Side-chain substitutions in a minibinder against thioredoxin 1

The binder covered the surface around the redox-active site of thioredoxin 1 from Pseudomonadota. This patch comprised a tryptophan followed by an arginine-rich helix, a short neighbouring helix, and a loop with accessible backbone groups. The 63-residue binder lay across it with two helices and their connecting loop.

Target sequence: MAEIISLGTDNFSRVVNHGLDEAVIYFFASWCRPCRTMRPVFDELVLRGLPSGVSFGIVDIGQAPTIAQTYGIRSVPSVGIFRQGKLLAVVPGEVSIDEVLSRVQRALGPQFL

Starting binder sequence: NTKYYLIRIMVESYEASGGSLFSTKEDKKDLIKELKKYGVNVDLKDKTQDEIYEILKKILENQ

Predicted complex (target, then binder):
């Protein structure tokens, strides 16, 4: 069953930095119209899933701008691809699910497709 | 500084989308609430999204 973890300052380190191999995280803000367009794309990615226990999360940068600052997320919407607490790649803007999958494959290696 | 980083995200998101920051009155209220929470105290209630962008951009330029 695919789960999306709501991430904020209280749990980001535990989930992303200390407990996980890989995570794909969607950065958004409640005021952001393009984020509402991109959210179904992220949701479809989660529904498809990725192999080998990749976690999926969302961050509201309006509630947790310090997370965006720590990792250098400069705009919303953005998809961040993390391994062992390090941000490997950012997919900014409204993109197709195929583009997100291509970027995940590039960042995490072809074995995750 | 966290408030300037939040403002930068708003500015850069507007630019990246070709001029979109919010679409509804509720979105605008959320944006204003976030700015207030992080210490940005400007009167934005009657401003358009384009005017808000210019105000926020000027704040970044003066930091």
């Amino acid at each position: 069953m695919a789960e999306i973890i709501s991430l904020g300052t209280d749990n980001f380190s535990r989930v992303v930095n200390h407990g996980l191999d890989e995570a794909v995280i969607y950065f958004f803000a409640s005021w952001c119209r393009p984020c509402r367009t991109m959210r179904p794309v992220f949701d479809e990615l989660v529904l498809r899933g990725l192999p080998s226990g990749v976690s999926f999360g969302i961050v509201d940068i309006g509630q947790a701008p310090t997370i965006a600052q720590t990792y250098g997320i400069r705009s919303v919407p953005s998809v961040g691809i993390f391994r062992q607490g390090k941000l490997l790649a950012v997919v900014p803007g409204e993109v197709s699910i195929d583009e997100v999958l291509s970027r995940v494959q590039r960042a995490l290696g072809p074995q995750f497709l | 500084n966290t408030k300037y980083y939040l403002i930068r995200i708003m500015v850069e998101s507007y630019e990246a989308s070709g001029g979109s920051l919010f679409s509804t009155k509720e979105d605008k209220k959320d944006l204003i609430k976030e700015l207030k929470k992080y210490g940005v105290n400007v009167d934005l209630k009657d401003k358009t999204q384009d005017e808000i962008y210019e105000i926020l951009k000027k704040i970044l330029e003066n930091q």

All structures and binding effects described here came from computation, not from measurement. Each mutant carried substitutions in the binder and was compared with the reference, the best design up to that point.

Mutant 1 combined I9L, S20V and D27N. Ile9 of the first helix had packed against target Ile61 and Arg74 through Val76, loop residue Ser20 had grazed target Arg33 and Pro34, and Asp27 of the second helix had touched target Trp31 and formed a salt bridge with Arg36. With these substitutions, predicted affinity stayed about where it was. Leu9 additionally reached Trp31 and Val20 packed on Arg33 and Pro34, while Asn27 lost the salt bridge. Added packing may have offset the lost charge pair.

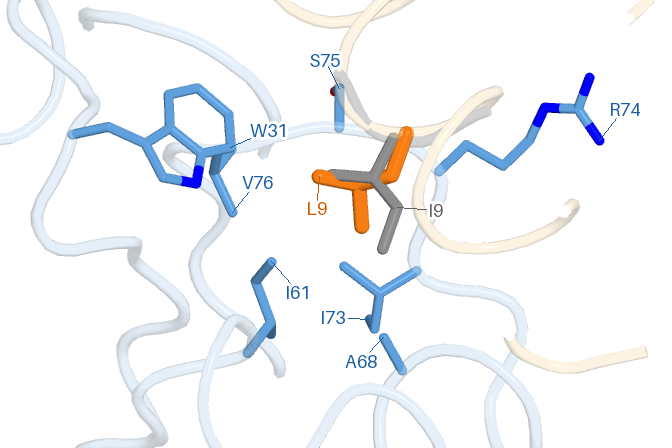
I9L is shown near target Trp31, Ile61 and Arg74 through Val76, with the old side chain gray, the new one orange and target residues blue. These views use one predicted model apiece and draw its polar contacts as dashes; some don't hold up in repeat predictions, and the text doesn't count them.

Mutant 2 carried M10W and E34K. Met10 had packed on target Trp31, while Glu34, in the second helix, had hydrogen-bonded to Trp31 and touched target Gly62, close to the like-charged Asp60. Relative to the reference, this mutant probably bound the same. Trp10 kept the packing, and Lys34 retained only the Gly62 contact. Relief of charge repulsion perhaps balanced the missing hydrogen bond.

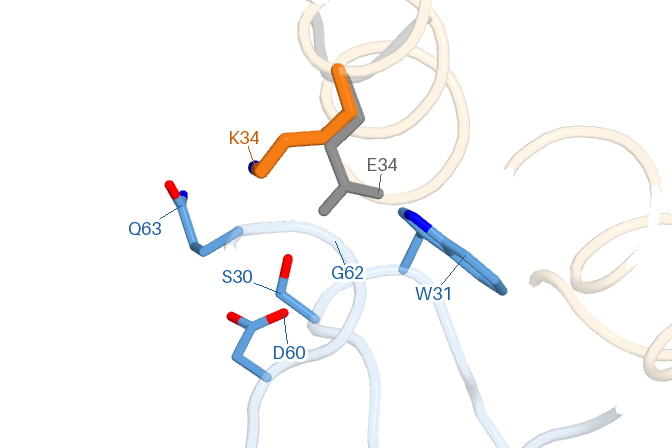
E34K is shown with target Trp31, Asp60 and Gly62.

Mutant 3 paired E12K with E34Q. Glu12 of the first helix had formed a salt bridge with target Arg74, and Glu34 had hydrogen-bonded to target Trp31. When both substitutions were applied, binding was expected to weaken. Lys12 hardly reached the target, whereas Gln34 kept its hydrogen bond and added one to target Ser30. A positive charge facing Arg74 was a plausible cause, though it was not tested alone.

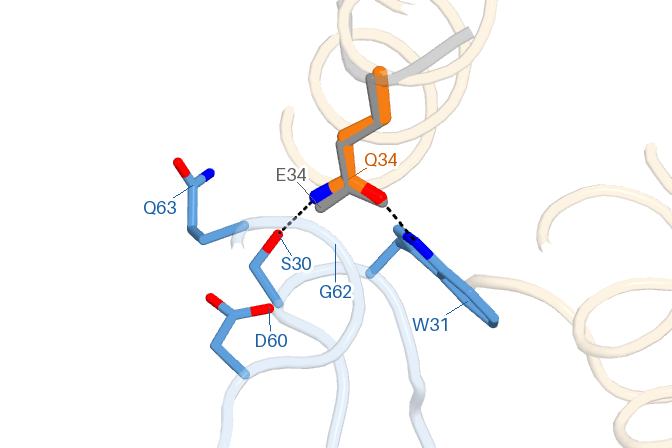
E34Q is shown with target Ser30, Trp31 and Gly62.

Mutant 4 introduced T2V, R8M and D27E. In the first helix, Thr2 had rested on target Pro65 and Thr66, and Arg8 had sat near the similarly charged target Arg74. Asp27 had paired with target Arg36. Under these substitutions, predicted affinity went up, and the mutant became the reference. Val2 and Glu27 preserved the earlier contacts, while Met8 packed against Arg74. Replacing repulsion with nonpolar contact along the arginine side chain may have helped, although the three effects could not be separated.

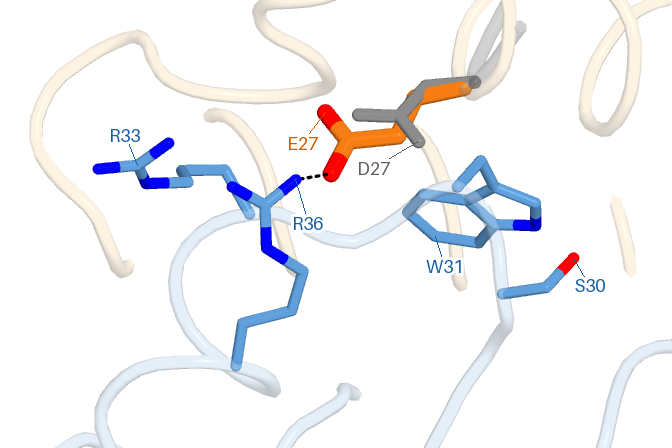
D27E is shown with target Trp31, Arg33 and Arg36.

Mutant 5 combined I9F, L31Q and E34Q. Ile9 had nestled between target Ile61 and the Arg74 loop, while binder Leu31 and Glu34 had both met target Trp31. Our calculations indicated that the set strongly disfavored complex formation. Phe9 extended to target Ala68 and Ile73, and both glutamines still touched Trp31, so the contacts did not readily explain the drop. The larger ring may have crowded its site, or polar Gln31 may have been a poor neighbour for the tryptophan.

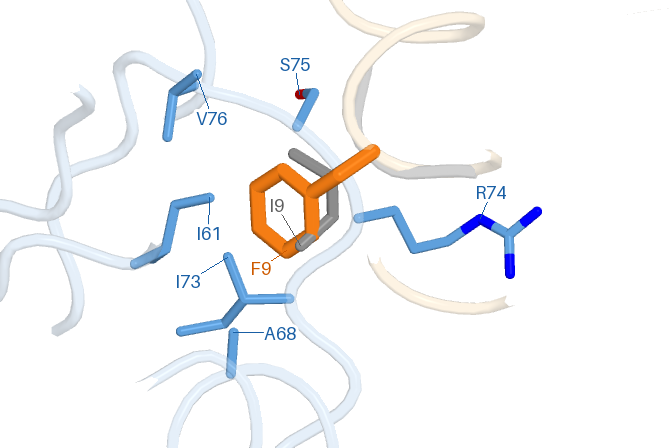
I9F is shown with target Ile61, Ala68, Ile73 and Val76.

Mutant 6 carried E12N and S20D. Glu12 had paired with target Arg74, and Ser20 had lain against target Pro34. According to the prediction, this variant bound better than the reference, which it replaced. Asn12 exchanged the salt bridge for a hydrogen bond to the Arg74 backbone, and Asp20 formed a salt bridge with target Arg33. Binder Leu21 and Tyr38 also gained hydrogen bonds to the backbones of target Arg33 and Gly62, respectively. Together, the substitutions may have seated the binder more snugly.

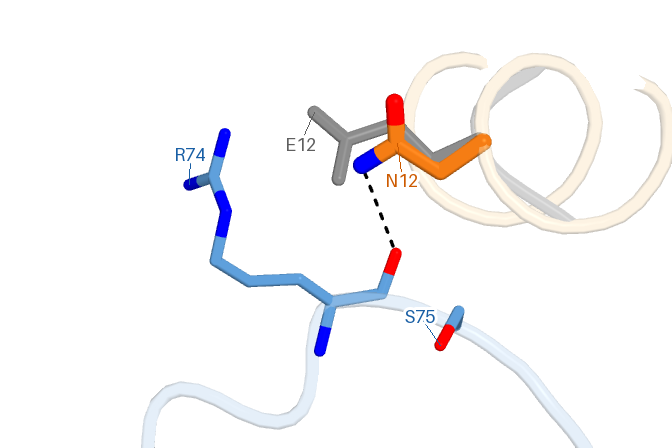
E12N is shown with target Arg74 and Ser75.

Mutant 7 made the substitutions M10F, E27V and D30S. All three original residues had touched target Trp31; Glu27 had also paired with target Arg36, and Asp30 had hydrogen-bonded to target Ser30. With these changes, predicted affinity fell sharply. Phe10 and Val27 still packed on Trp31 and the new serine kept the hydrogen bond, but the salt bridge vanished, as did binder Ser23's hydrogen bond to Arg36. Removing two acids near a basic surface probably contributed, though mutant 1 had tolerated losing that salt bridge.

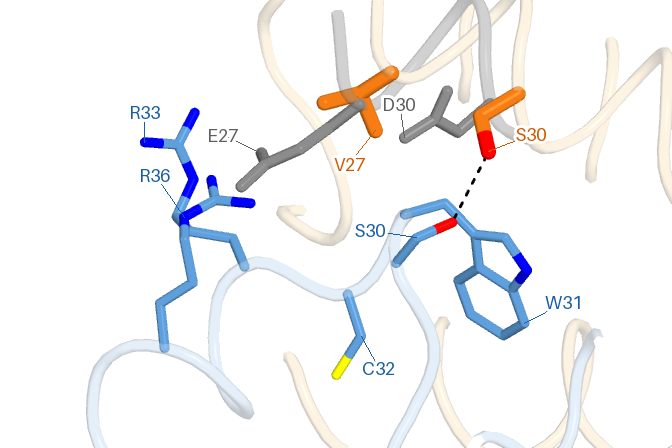
E27V and D30S are shown with target Ser30, Trp31 and Arg36.

Mutant 8 paired S23D with E34L. Ser23, in the loop, had hydrogen-bonded to target Arg36, and Glu34 to target Trp31. Relative to the reference, the mutant probably bound about equally well. Asp23 formed a salt bridge with Arg36, while Leu34 packed on Trp31 and target Gly62 without a hydrogen bond. Binder Lys37 also lost its bond to target Gln63, so gains and losses may have cancelled.

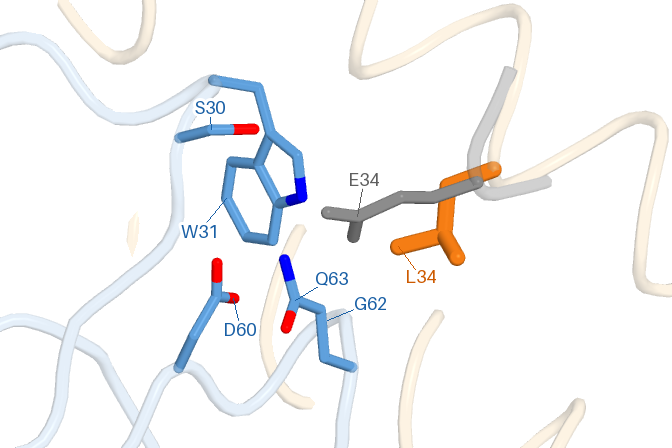
E34L is shown with target Trp31, Gly62 and Gln63.

Mutant 9 combined S17A, L21F and Y38L. Ser17 of the first helix had only brushed target Pro34, and Leu21 had packed on target Trp31 while bonding to the Arg33 backbone. Tyr38 of the second helix had covered target Pro65 and bonded to the Gly62 backbone. When these substitutions were applied, binding was expected to weaken greatly. Ala17 and Phe21 kept similar contacts, but Leu38 made no lasting contact at all. Losing the tyrosine's reach and hydroxyl group was a likely contributor.

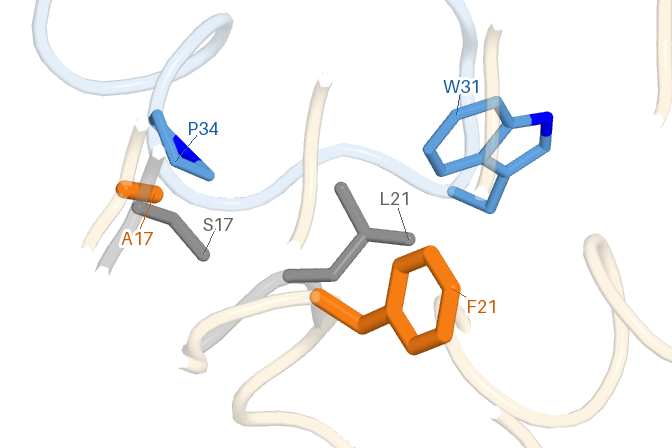
L21F and S17A are shown with target Trp31 and Pro34.

Mutant 10 introduced V2D, S13M and L21V. Val2 had packed on target Pro65 and Thr66, Ser13 of the first helix had hydrogen-bonded to the target Val76 backbone, and Leu21 had met target Trp31 and Arg33. Under these substitutions, computed affinity went far down. Asp2 kept only Pro65, and Val21 lost both of its partners. Met13 packed broadly on target Trp31, Cys32, Pro34 and Val76, but without the hydrogen bond. Extra bulk apparently could not replace well-placed interactions.

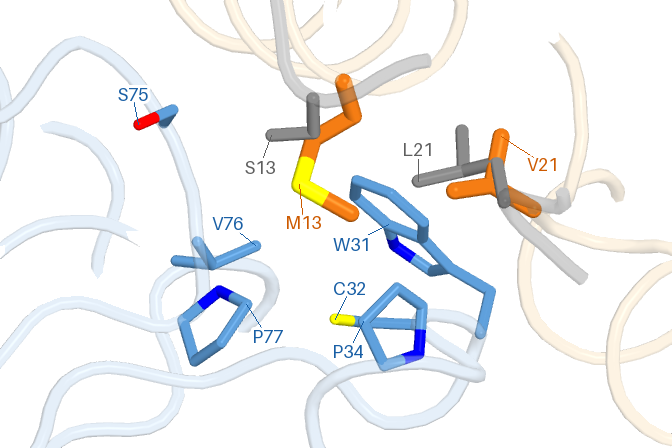
S13M and L21V are shown with target Trp31, Cys32, Pro34 and Val76.

Mutant 11 carried S17G, D20S and D30K. Ser17 had skimmed target Pro34, Asp20 had paired with target Arg33, and Asp30 had contacted target Ser30 and Trp31. Our calculations indicated that these changes heavily disfavored complex formation. No reliable bound arrangement emerged, so new contacts could not be assigned. A more positive binder may have been repelled by the target's arginines, and glycine may have loosened the helix.

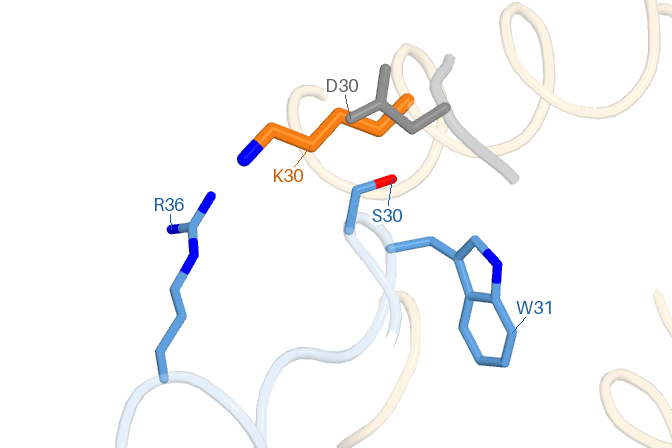
D30K is shown with target Ser30, Trp31 and Arg36.

Mutant 12 paired L21F with E34V. Both original residues had packed on target Trp31, and Glu34 had also hydrogen-bonded to it. According to the prediction, this variant bound worse than the reference. Phe21 kept its backbone bond to target Arg33 and Val34 still touched target Gly62, but neither contacted Trp31. Uncovering the tryptophan at both positions was a plausible cause.

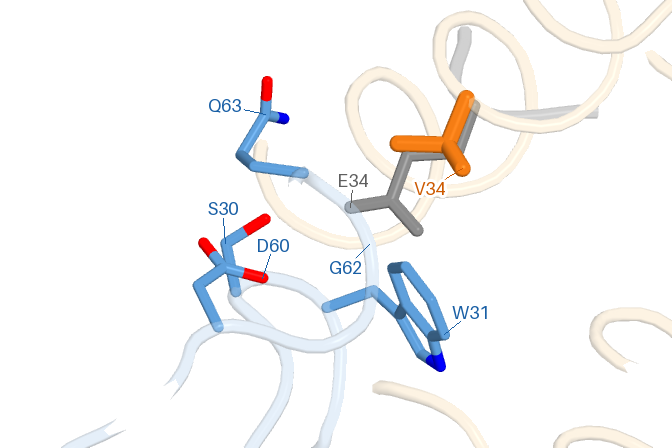
E34V is shown with target Trp31, Asp60 and Gly62.

Mutant 13 combined L21N and D30G. Leu21 had engaged target Trp31 and the Arg33 backbone, and Asp30 had engaged target Ser30 and Trp31. With these substitutions, predicted affinity remained roughly level. Asn21, similar to leucine in shape, retained both partners. Gly30 made almost no contact and Asp20's salt bridge disappeared, but binder Ile9 and Ser13 now reached Trp31, perhaps compensating.

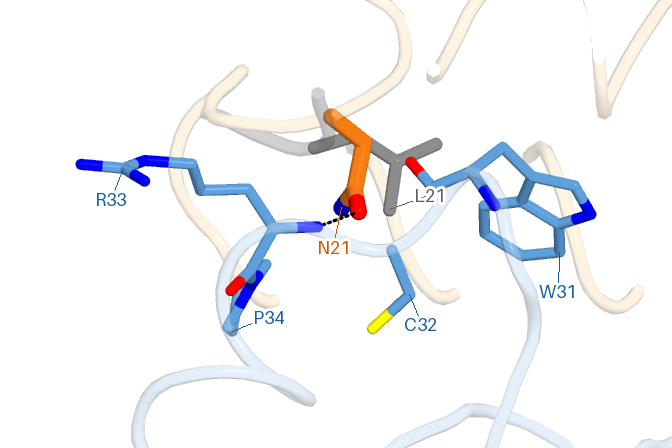
L21N is shown with target Trp31, Cys32, Arg33 and Pro34.

Mutant 14 carried Y5F, F22L and S23R. Tyr5 of the first helix had packed on target Ala68, Gln69 and Ile73, hydrogen-bonding to the Ala68 and Ile73 backbones. Loop residue Phe22 had made only glancing contact, and Ser23 had bonded to target Arg36. Relative to the reference, this mutant probably bound much the same. Phe5 kept the packing without the hydrogen bonds, Leu22 met target Trp31, and Arg23 lay against target Arg33 despite their like charges. The ring at position 5 seemed to matter more than its hydroxyl.

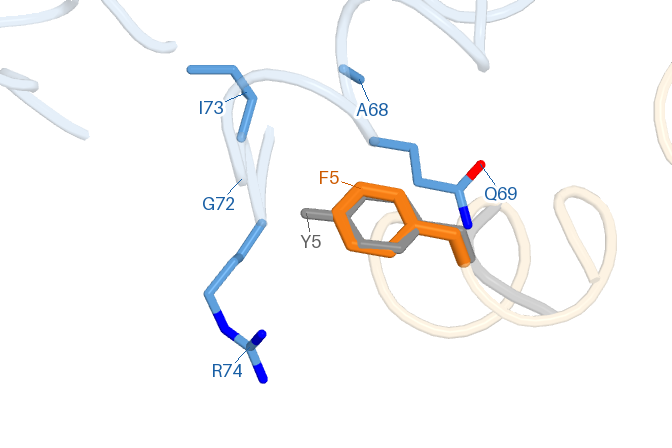
Y5F is shown with target Ala68, Gln69, Gly72 and Ile73.

Mutant 15 paired L21A with F22K. Leu21 had packed on target Trp31 and bonded to the Arg33 backbone, while Phe22 had lightly touched both residues. When these substitutions were applied, binding was expected to weaken substantially. Ala21 merely packed on Arg33, Lys22 scarcely reached it, and binder Asp20 and Ser23 lost their bonds to target Arg33 and Arg36. Stripping the loop of hydrophobic bulk while adding positive charge probably dislodged it.

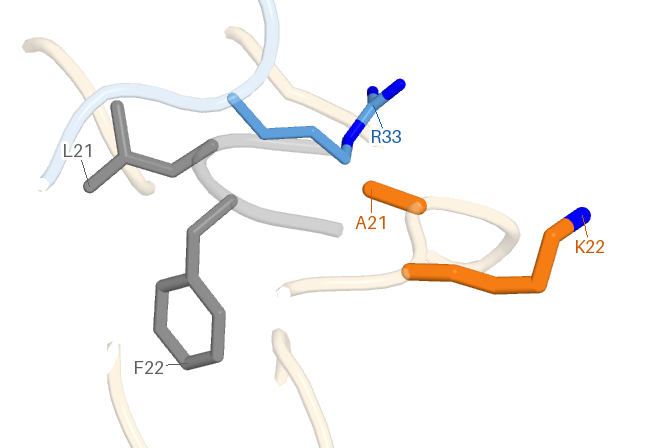
L21A and F22K are shown near target Arg33, with the old binder laid onto the new pose.

Mutant 16 introduced V2P and M10I. Val2 had rested on target Pro65 and Thr66, and Met10 on target Trp31. Under these substitutions, predicted affinity held about steady. Both new residues kept the same partners, presumably because isoleucine remained hydrophobic and proline is readily accommodated at the start of a helix.

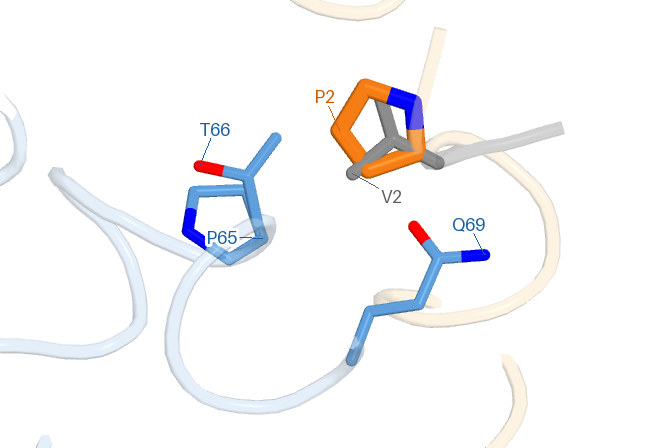
V2P is shown with target Pro65, Thr66 and Gln69.

The best design overall was mutant 6, predicted to bind better than the starting binder, with a confidently modelled interface. It carried T2V, R8M and D27E from mutant 4, together with E12N and S20D.

Final binder sequence: NVKYYLIMIMVNSYEASGGDLFSTKEEKKDLIKELKKYGVNVDLKDKTQDEIYEILKKILENQ

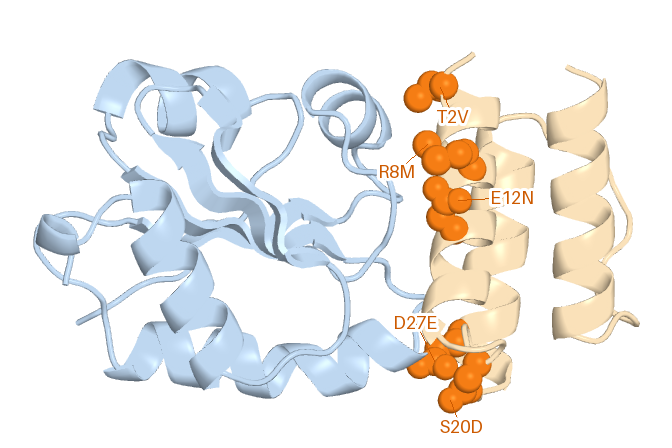
The final complex is shown with the target pale blue, the binder pale orange, and side chains that differ from the start as orange spheres.

Because substitutions came in groups, preferences at single positions remained inferences. The predictions favored enclosing target Trp31 with binder Met10, Leu21 and Leu31, edged by Glu27, Asp30 and Glu34. Position 21 fared best with leucine or the similarly shaped asparagine. Along the target's Arg74 loop, they favored an aliphatic residue at binder position 9, neutral Met8, and small polar Asn12 and Ser13 bonding to the backbone. The target's short helix suited a compact, uncharged residue at position 2, an aromatic ring at 5 and tyrosine at 38. Acids at binder positions 20 and 27 complemented target Arg33 and Arg36, although neither salt bridge was indispensable.

The changes to avoid, by the same predictions, were those recurring or prominent in the weaker mutants: lysine at 12, 22 or 30 near the target's arginines, extra bulk at 9 or 13, glutamine at 31 or 34, removal of Tyr38, and substitutions that pulled position 21 away from target Trp31.